The target was a NIPSNAP domain-containing protein from Aeromicrobium.

Target sequence: MADEILELRQYTLKPGTRDGFIARFEREFLDTQEAVGIHVLGTFVDLDDADRFVWFRGFPSLEEREQSLAAFYGGPVWAAWGAETNADLIDSDDVLMLRPRPGKPGLPVSVFGELAVRVWTVGSDLDEASLVTAIDAAGGDVLLTHPGPNTFRLPVRDDRVVVALGGDGLPGGDLQRLRLAPTERPALR

Starting minibinder sequence: SEEARRELLRDFSQALDAFQDAVFAYFREKYAGSSDEEMQSAYRPARKEYRKEWYEILPEMLKALE

Co-folded model of the target and the binder:
């Protein structure tokens, strides 16, 4: 039942809209995504930016991701609430399509405390294997850019990354660092 | 009325969804022999442009209900 695909989704919201956005998201989009095979793995606020909402969703395969996204975004709940939801957003295109390592968990079933997220771009000065080794040594979990194509109309980023979830004493050179707190309902999933 | 507004938003969202699916399918077919990066590079600007045009119309449609 482990998901092959995990999306890290980072939304920038218009000032003052985050609480209402989260309330709508939790009311309308959690159970309804689950109903069509989209696993909402966690929803979070950014502790360092009051206008940012960060969440993860998972899928068993690329084929199931394509089918489930079509079902949700072409379905009645998104038809009813999608335009209002988009009205709150400045940007929703900051999306990383990721995978866990074979035989390793992606995210825990639920997150109750602060989650630290670090992102490195892989290539020139930082290699994937070294980062993975360092994250393992630090007690963190690793997500990597999924090698498969994006088969749905919503955009994903095209840079190759290593993502650390948790861990202590991680190397520098990261592109991004997030301090996340779960929203009210993720524990009820 | 609020019911009429909700119905318009639903109809708008459903029409946009169908249009977005058709556009994406067109790019996937047109670039079927190409890399994913080539298809996505052509598709992203097109997606950005048509979404801008669609959301520019929505406020006028809502005003027409009044």
């Amino acid at each position: 039942m482990a998901d092959e695909i995990l999306e890290l989704r980072q939304y920038t919201l218009k000032p003052g809209t985050r609480d209402g956005f989260i309330a709508r998201f939790e009311r309308e989009f959690l159970d309804t995504q689950e109903a069509v095979g989209i696993h909402v793995l966690g929803t979070f606020v950014d502790l360092d930016d009051a206008d940012r909402f960060v969440w993860f969703r998972g899928f068993p395969s690329l084929e199931e991701r394509e089918q489930s996204l079509a079902a949700f975004y072409g379905g009645p709940v998104w038809a009813a609430w999608g335009a209002e939801t988009n009205a709150d957003l400045i940007d929703s295109d900051d999306v990383l399509m990721l995978r866990p390592r074979p035989g390793k968990p992606g995210l825990p079933v639920s997150v109750f405390g602060e989650l630290a997220v670090r992102v490195w771009t892989v290539g020139s000065d930082l290699d994937e294997a070294s980062l993975v080794t360092a994250i393992d040594a630090a007690g963190g979990d690793v997500l990597l850019t999924h090698p498969g194509p994006n088969t749905f109309r919503l955009p994903v980023r095209d840079d190759r990354v290593v993502v650390a979830l948790g861990g202590d004493g991680l190397p520098g050179g990261d592109l991004q660092r997030l301090r996340l707190a779960p929203t009210e309902r993720p524990a009820l999933r | 009325s609020e019911e009429a507004r909700r119905e318009l938003l639903r109809d708008f969202s459903q029409a946009l969804d169908a249009f977005q699916d058709a556009v994406f399918a067109y790019f996937r077919e047109k670039y079927a022999g190409s890399s994913d990066e080539e298809m996505q590079s052509a598709y992203r600007p097109a997606r950005k442009e048509y979404r801008k045009e669609w959301y520019e119309i929505l406020p006028e449609m809502l005003k027409a209900l009044e």

All structures and effects on binding described here came from computation rather than experiment.

The first variant, F24N+D36A, sharply reduced predicted binding. In the starting binder, F24 on helix 1 lay against target loop residues T151, F152 and R153, while D36 on helix 2 touched target P149. The variant could not be placed reliably on the target. Loss of the aromatic surface was a plausible cause, although the mutations were not tested separately.

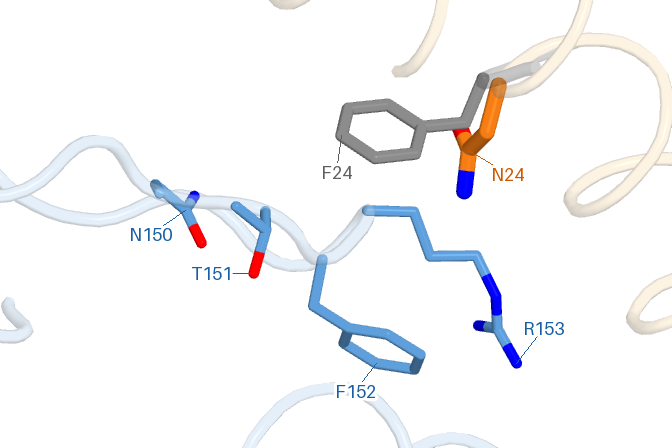
F24N, overlaid on the earlier design's pose, is shown with the old side chain in gray, the new one in orange and target N150, T151, F152 and R153 in blue. Throughout, dashed lines are the polar contacts of just the one model drawn; some don't hold up in repeat predictions, and the text doesn't count them.

R6Q+D17N, both on helix 1, left predicted binding essentially unchanged. Binder R6 had rested on target W81 and formed a salt bridge with E84, whereas glutamine only grazed target A80. At binder position 17, a hydrogen bond replaced the salt bridge to target R153. Neither charge pair appeared indispensable, but the starting design was retained.

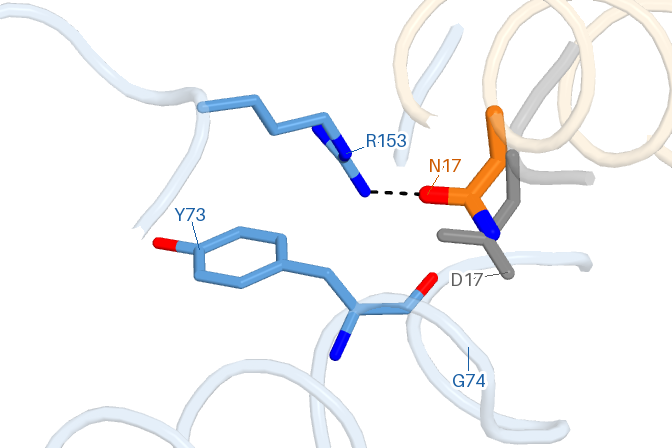
D17N is shown with target Y73, G74 and R153.

With Q14M+R47Q, predicted affinity fell. Binder Q14 had contacted target A79, and R47 on helix 2 had lain against target P155 while hydrogen bonding to the R153 backbone. The shorter glutamine may have lacked arginine's reach, but the modelled complex was uncertain and either mutation could have been responsible.

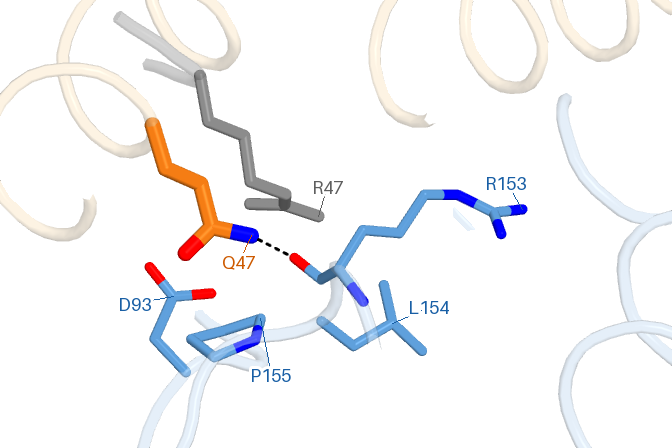
R47Q is shown beside target D93, R153, L154 and P155.

D17M was predicted to be harmless, though it offered no clear gain and was not kept. Methionine exchanged the salt bridge for packing against target Y73, W78 and R153, and binder R51 gained a hydrogen bond to target N86. These contacts may have roughly offset whatever the charge had contributed.

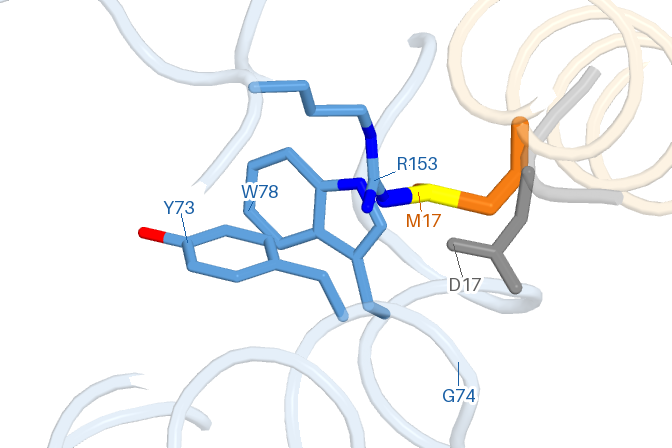
D17M is shown among target Y73, G74, W78 and R153.

F24I underperformed the starting design in silico and yielded no dependable binding geometry. Isoleucine is hydrophobic, but shorter than phenylalanine and branched near the backbone. The result suggested that target T151, F152 and R153 were better matched by a broad, flat ring.

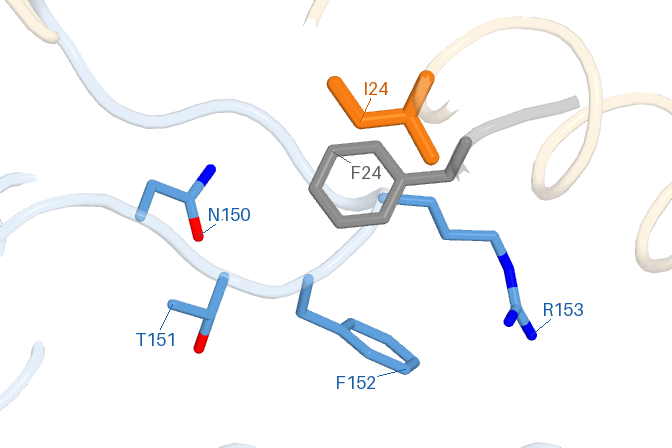
F24I is shown against target N150, T151, F152 and R153.

Predicted affinity rose with Q14I, which became the best design so far. Like glutamine, isoleucine contacted A79 on a target helix, and neighbouring binder S13 gained a hydrogen bond to the backbone of target A83. A nonpolar side chain probably suited alanine's methyl group, although methionine here had not been enough to prevent a loss when paired with R47Q.

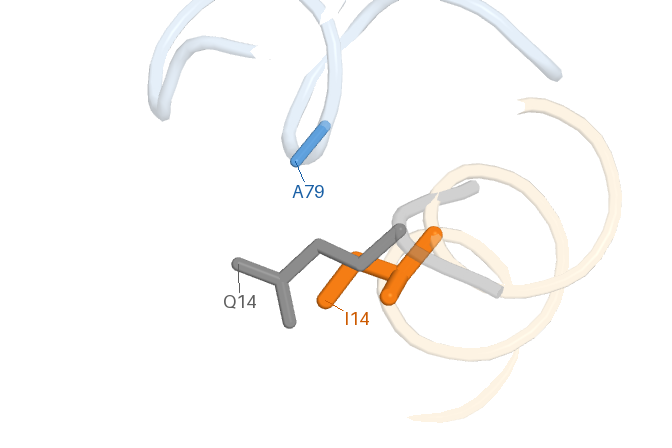
Q14I is shown next to target A79.

R10A+I14Q was predicted to be very harmful. Binder R10 and I14, a helical turn apart, had both leaned on target A79, and no credible complex emerged after their replacement. Because reverting position 14 undid only a moderate gain, the larger drop suggested that shortening R10 added a cost of its own.

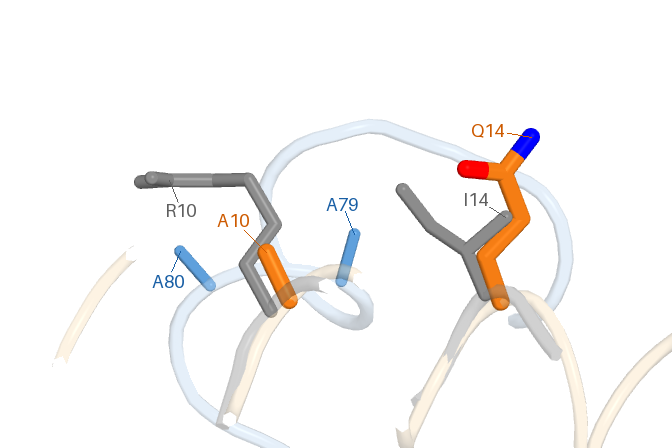
R10A+I14Q is shown with target A79 and A80.

R6Y+D36N outperformed the Q14I design in silico, and both mutations were carried forward. Tyrosine lay on target A80, giving up arginine's hydrogen bond to that backbone and its contacts with target W81 and E84. Binder N36 still touched target P149 and added a hydrogen bond to the N150 backbone, plausibly because an amide can donate where aspartate cannot. Elsewhere, binder D17, D21 and R28 gained packing on the target loop, while F12, S13 and Q40 lost contacts. The gain could not be assigned to either mutation alone.

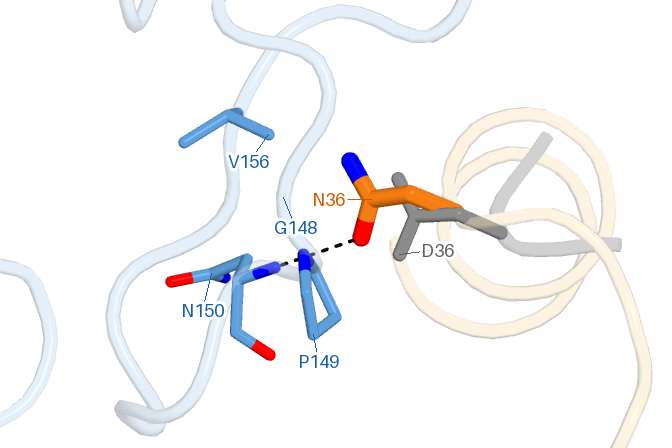
D36N is shown near target G148, P149, N150 and V156, with the old binder overlaid on the new pose.

Predicted affinity fell steeply with D17S+E37R. Serine hydrogen bonded to target R153 in place of aspartate's salt bridge and packing. On binder helix 2, E37 had touched target D158 and R160, whereas arginine touched only D158, and binder Q40 and S41 lost their contacts with that aspartate. The earlier tolerance at position 17 cast suspicion on E37R without isolating it.

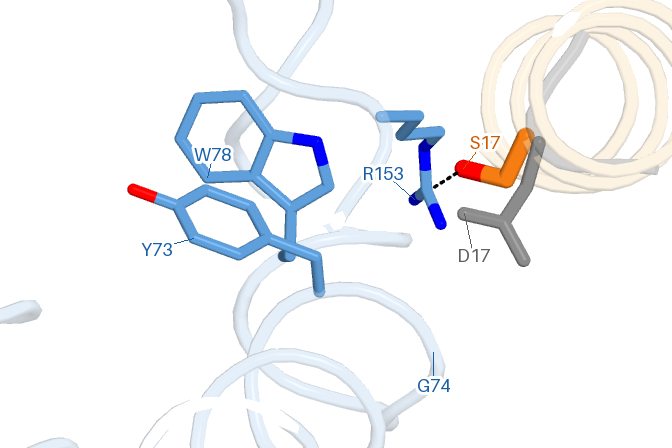
D17S is shown with target Y73, G74, W78 and R153.

D17T improved predicted binding and was adopted. Threonine only brushed target Y73, G74 and R153, so the salt bridge was again lost. Meanwhile, binder S13 and Q40 gained hydrogen bonds to the backbones of target A79 and N150, respectively, and binder E37 lost its packing on target D158 but stayed near that like charge. The binder may have settled more favourably overall, but threonine's own contacts did not explain the gain.

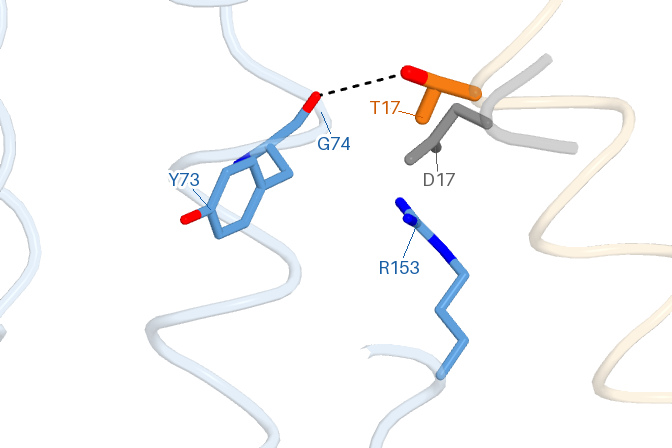
D17T is shown beside target Y73, G74 and R153.

Introduced alone into this design, E37R greatly reduced predicted binding. Replacing an acid near target D158 with a base might have been expected to help, yet arginine scarcely reached D158 and formed no salt bridge. Hydrogen bonds shifted elsewhere, and binder Q40 lost its bond to the target F152 backbone. These changes did not account for so large a loss, but the result supported a role for E37R in the earlier paired variant.

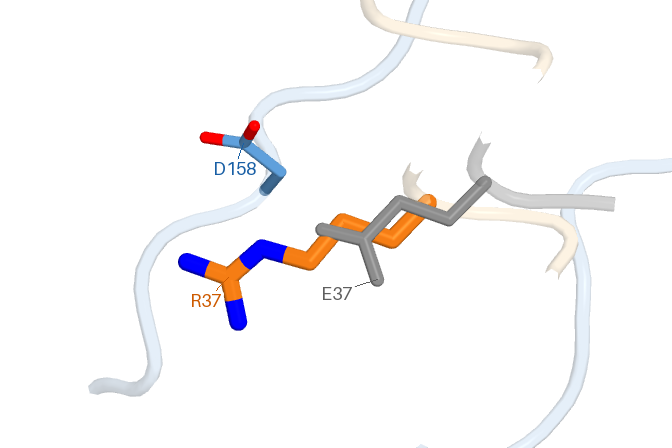
E37R is shown with target D158.

R10M+D21H underperformed the best design so far in silico. Methionine preserved the contact with target A79 and extended it to A80, whereas histidine replaced the salt bridge from binder D21 to target R153 with a glancing contact. The lost charge pair seemed the likelier cause, although neither mutation was tested alone.

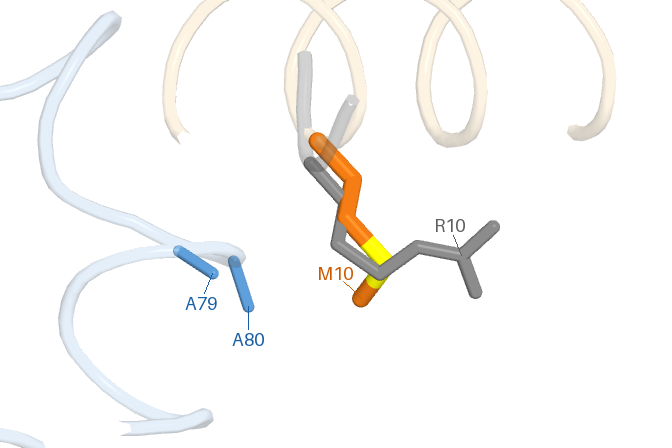
R10M is shown against target A79 and A80.

F24L was predicted to be strongly harmful, and the binder's position on the target became uncertain. Leucine, like isoleucine, kept the site hydrophobic while removing the ring that had covered target T151, F152 and R153. This strengthened the inference that aromatic shape mattered there.

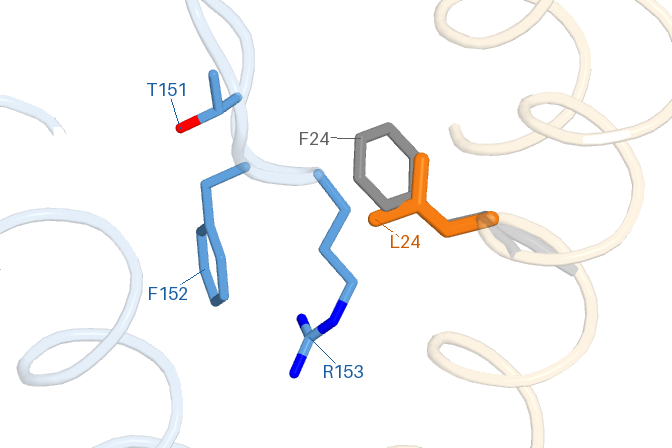
F24L, overlaid on the earlier design's pose, is shown with target T151, F152 and R153.

Y6R+R51M raised predicted affinity and became the best design so far. Where tyrosine had simply rested on target A80, the restored arginine hydrogen bonded to its backbone, lay against target W81 and paired with E84. Binder position 51, on helix 2, made only marginal contact with target N86 before and after. Binder F12 regained contact with target A83, and Q20 gained a hydrogen bond to target R153 as binder R47 lost its bond to that residue's backbone. The richer R6 contacts offered one explanation, but earlier variants had done without them, so R51M could not be discounted.

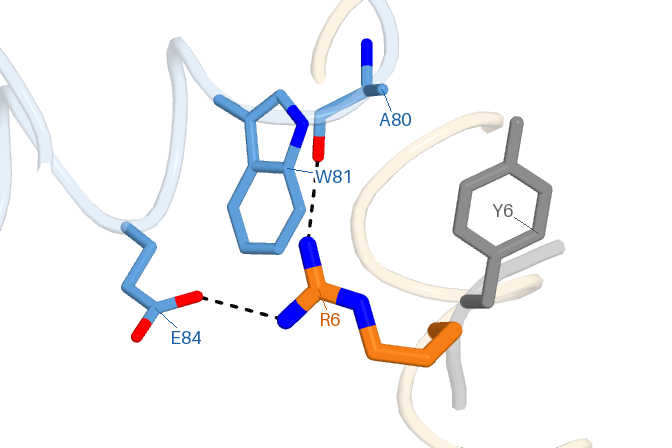
Y6R is shown with target A80, W81 and E84.

With R10A+F24R, predicted binding was much reduced, and no reliable complex was obtained. Alanine removed most of the side chain that had lain on target A79 and A80, while arginine replaced the ring with a positive charge beside target R153. Lost packing and repulsion could both have contributed.

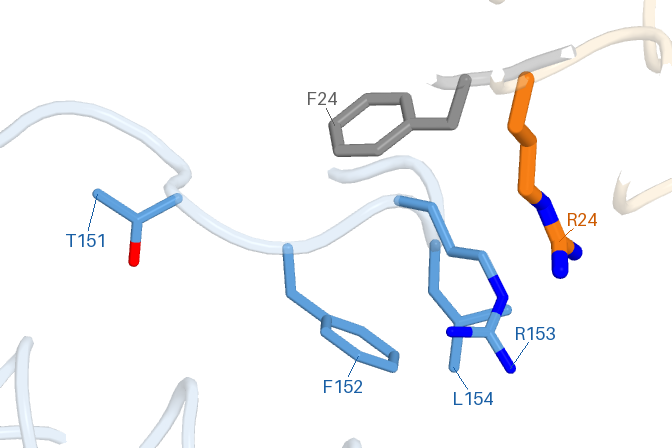
F24R is shown beside target T151, F152, R153 and L154.

Y55I made little difference to predicted binding and was not retained. On binder helix 2, tyrosine had contacted target A83 and N86 and hydrogen bonded to the latter, whereas isoleucine sat against target N86 and A87. New contacts elsewhere, including a salt bridge from binder R5 to target E84, may have compensated for the lost hydrogen bond.

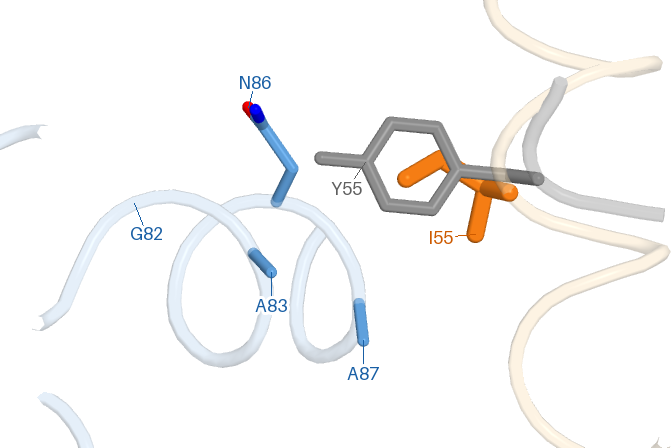
Y55I is shown among target G82, A83, N86 and A87.

The best design overall was therefore the one produced by Y6R+R51M. It differed from the start by Q14I+D17T+D36N+R51M and had much higher predicted affinity, with a confidently modelled interface.

Final sequence: SEEARRELLRDFSIALTAFQDAVFAYFREKYAGSSNEEMQSAYRPARKEYMKEWYEILPEMLKALE

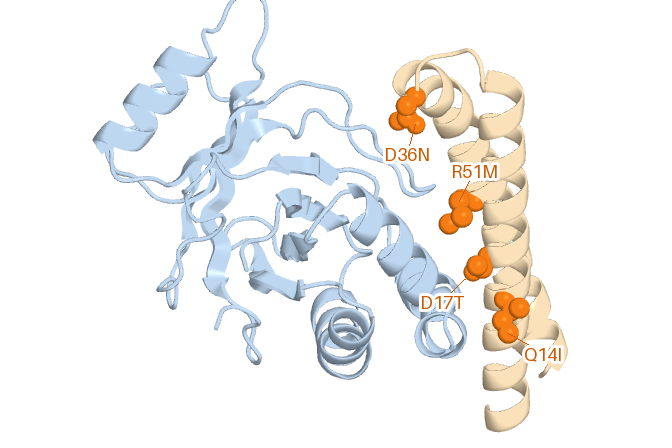
The final complex is shown with the target in pale blue, the binder in pale orange and the side chains that differ from the start as orange spheres.

Taken together, the predictions favoured a binder that engaged both the target helix around A79 and the target loop from P149 to D158. Against the helix, they favoured nonpolar isoleucine at binder position 14 and, less certainly, a long side chain at position 10, while positions 6 and 55 tolerated replacement. Against the loop, the clearest preference was for an aromatic ring at binder position 24, covering target T151, F152 and R153. Small, neutral threonine fared best at binder position 17. Paired mutations gave more tentative support to an acid at binder position 21 facing target R153, an amide at position 36 beside the target N150 backbone, and arginine at position 47 on target P155. The changes to avoid, on this computed evidence, were removing the ring of binder F24, probably trimming R10 to alanine, and placing arginine at position 37, however inviting the nearby charge of target D158 appeared.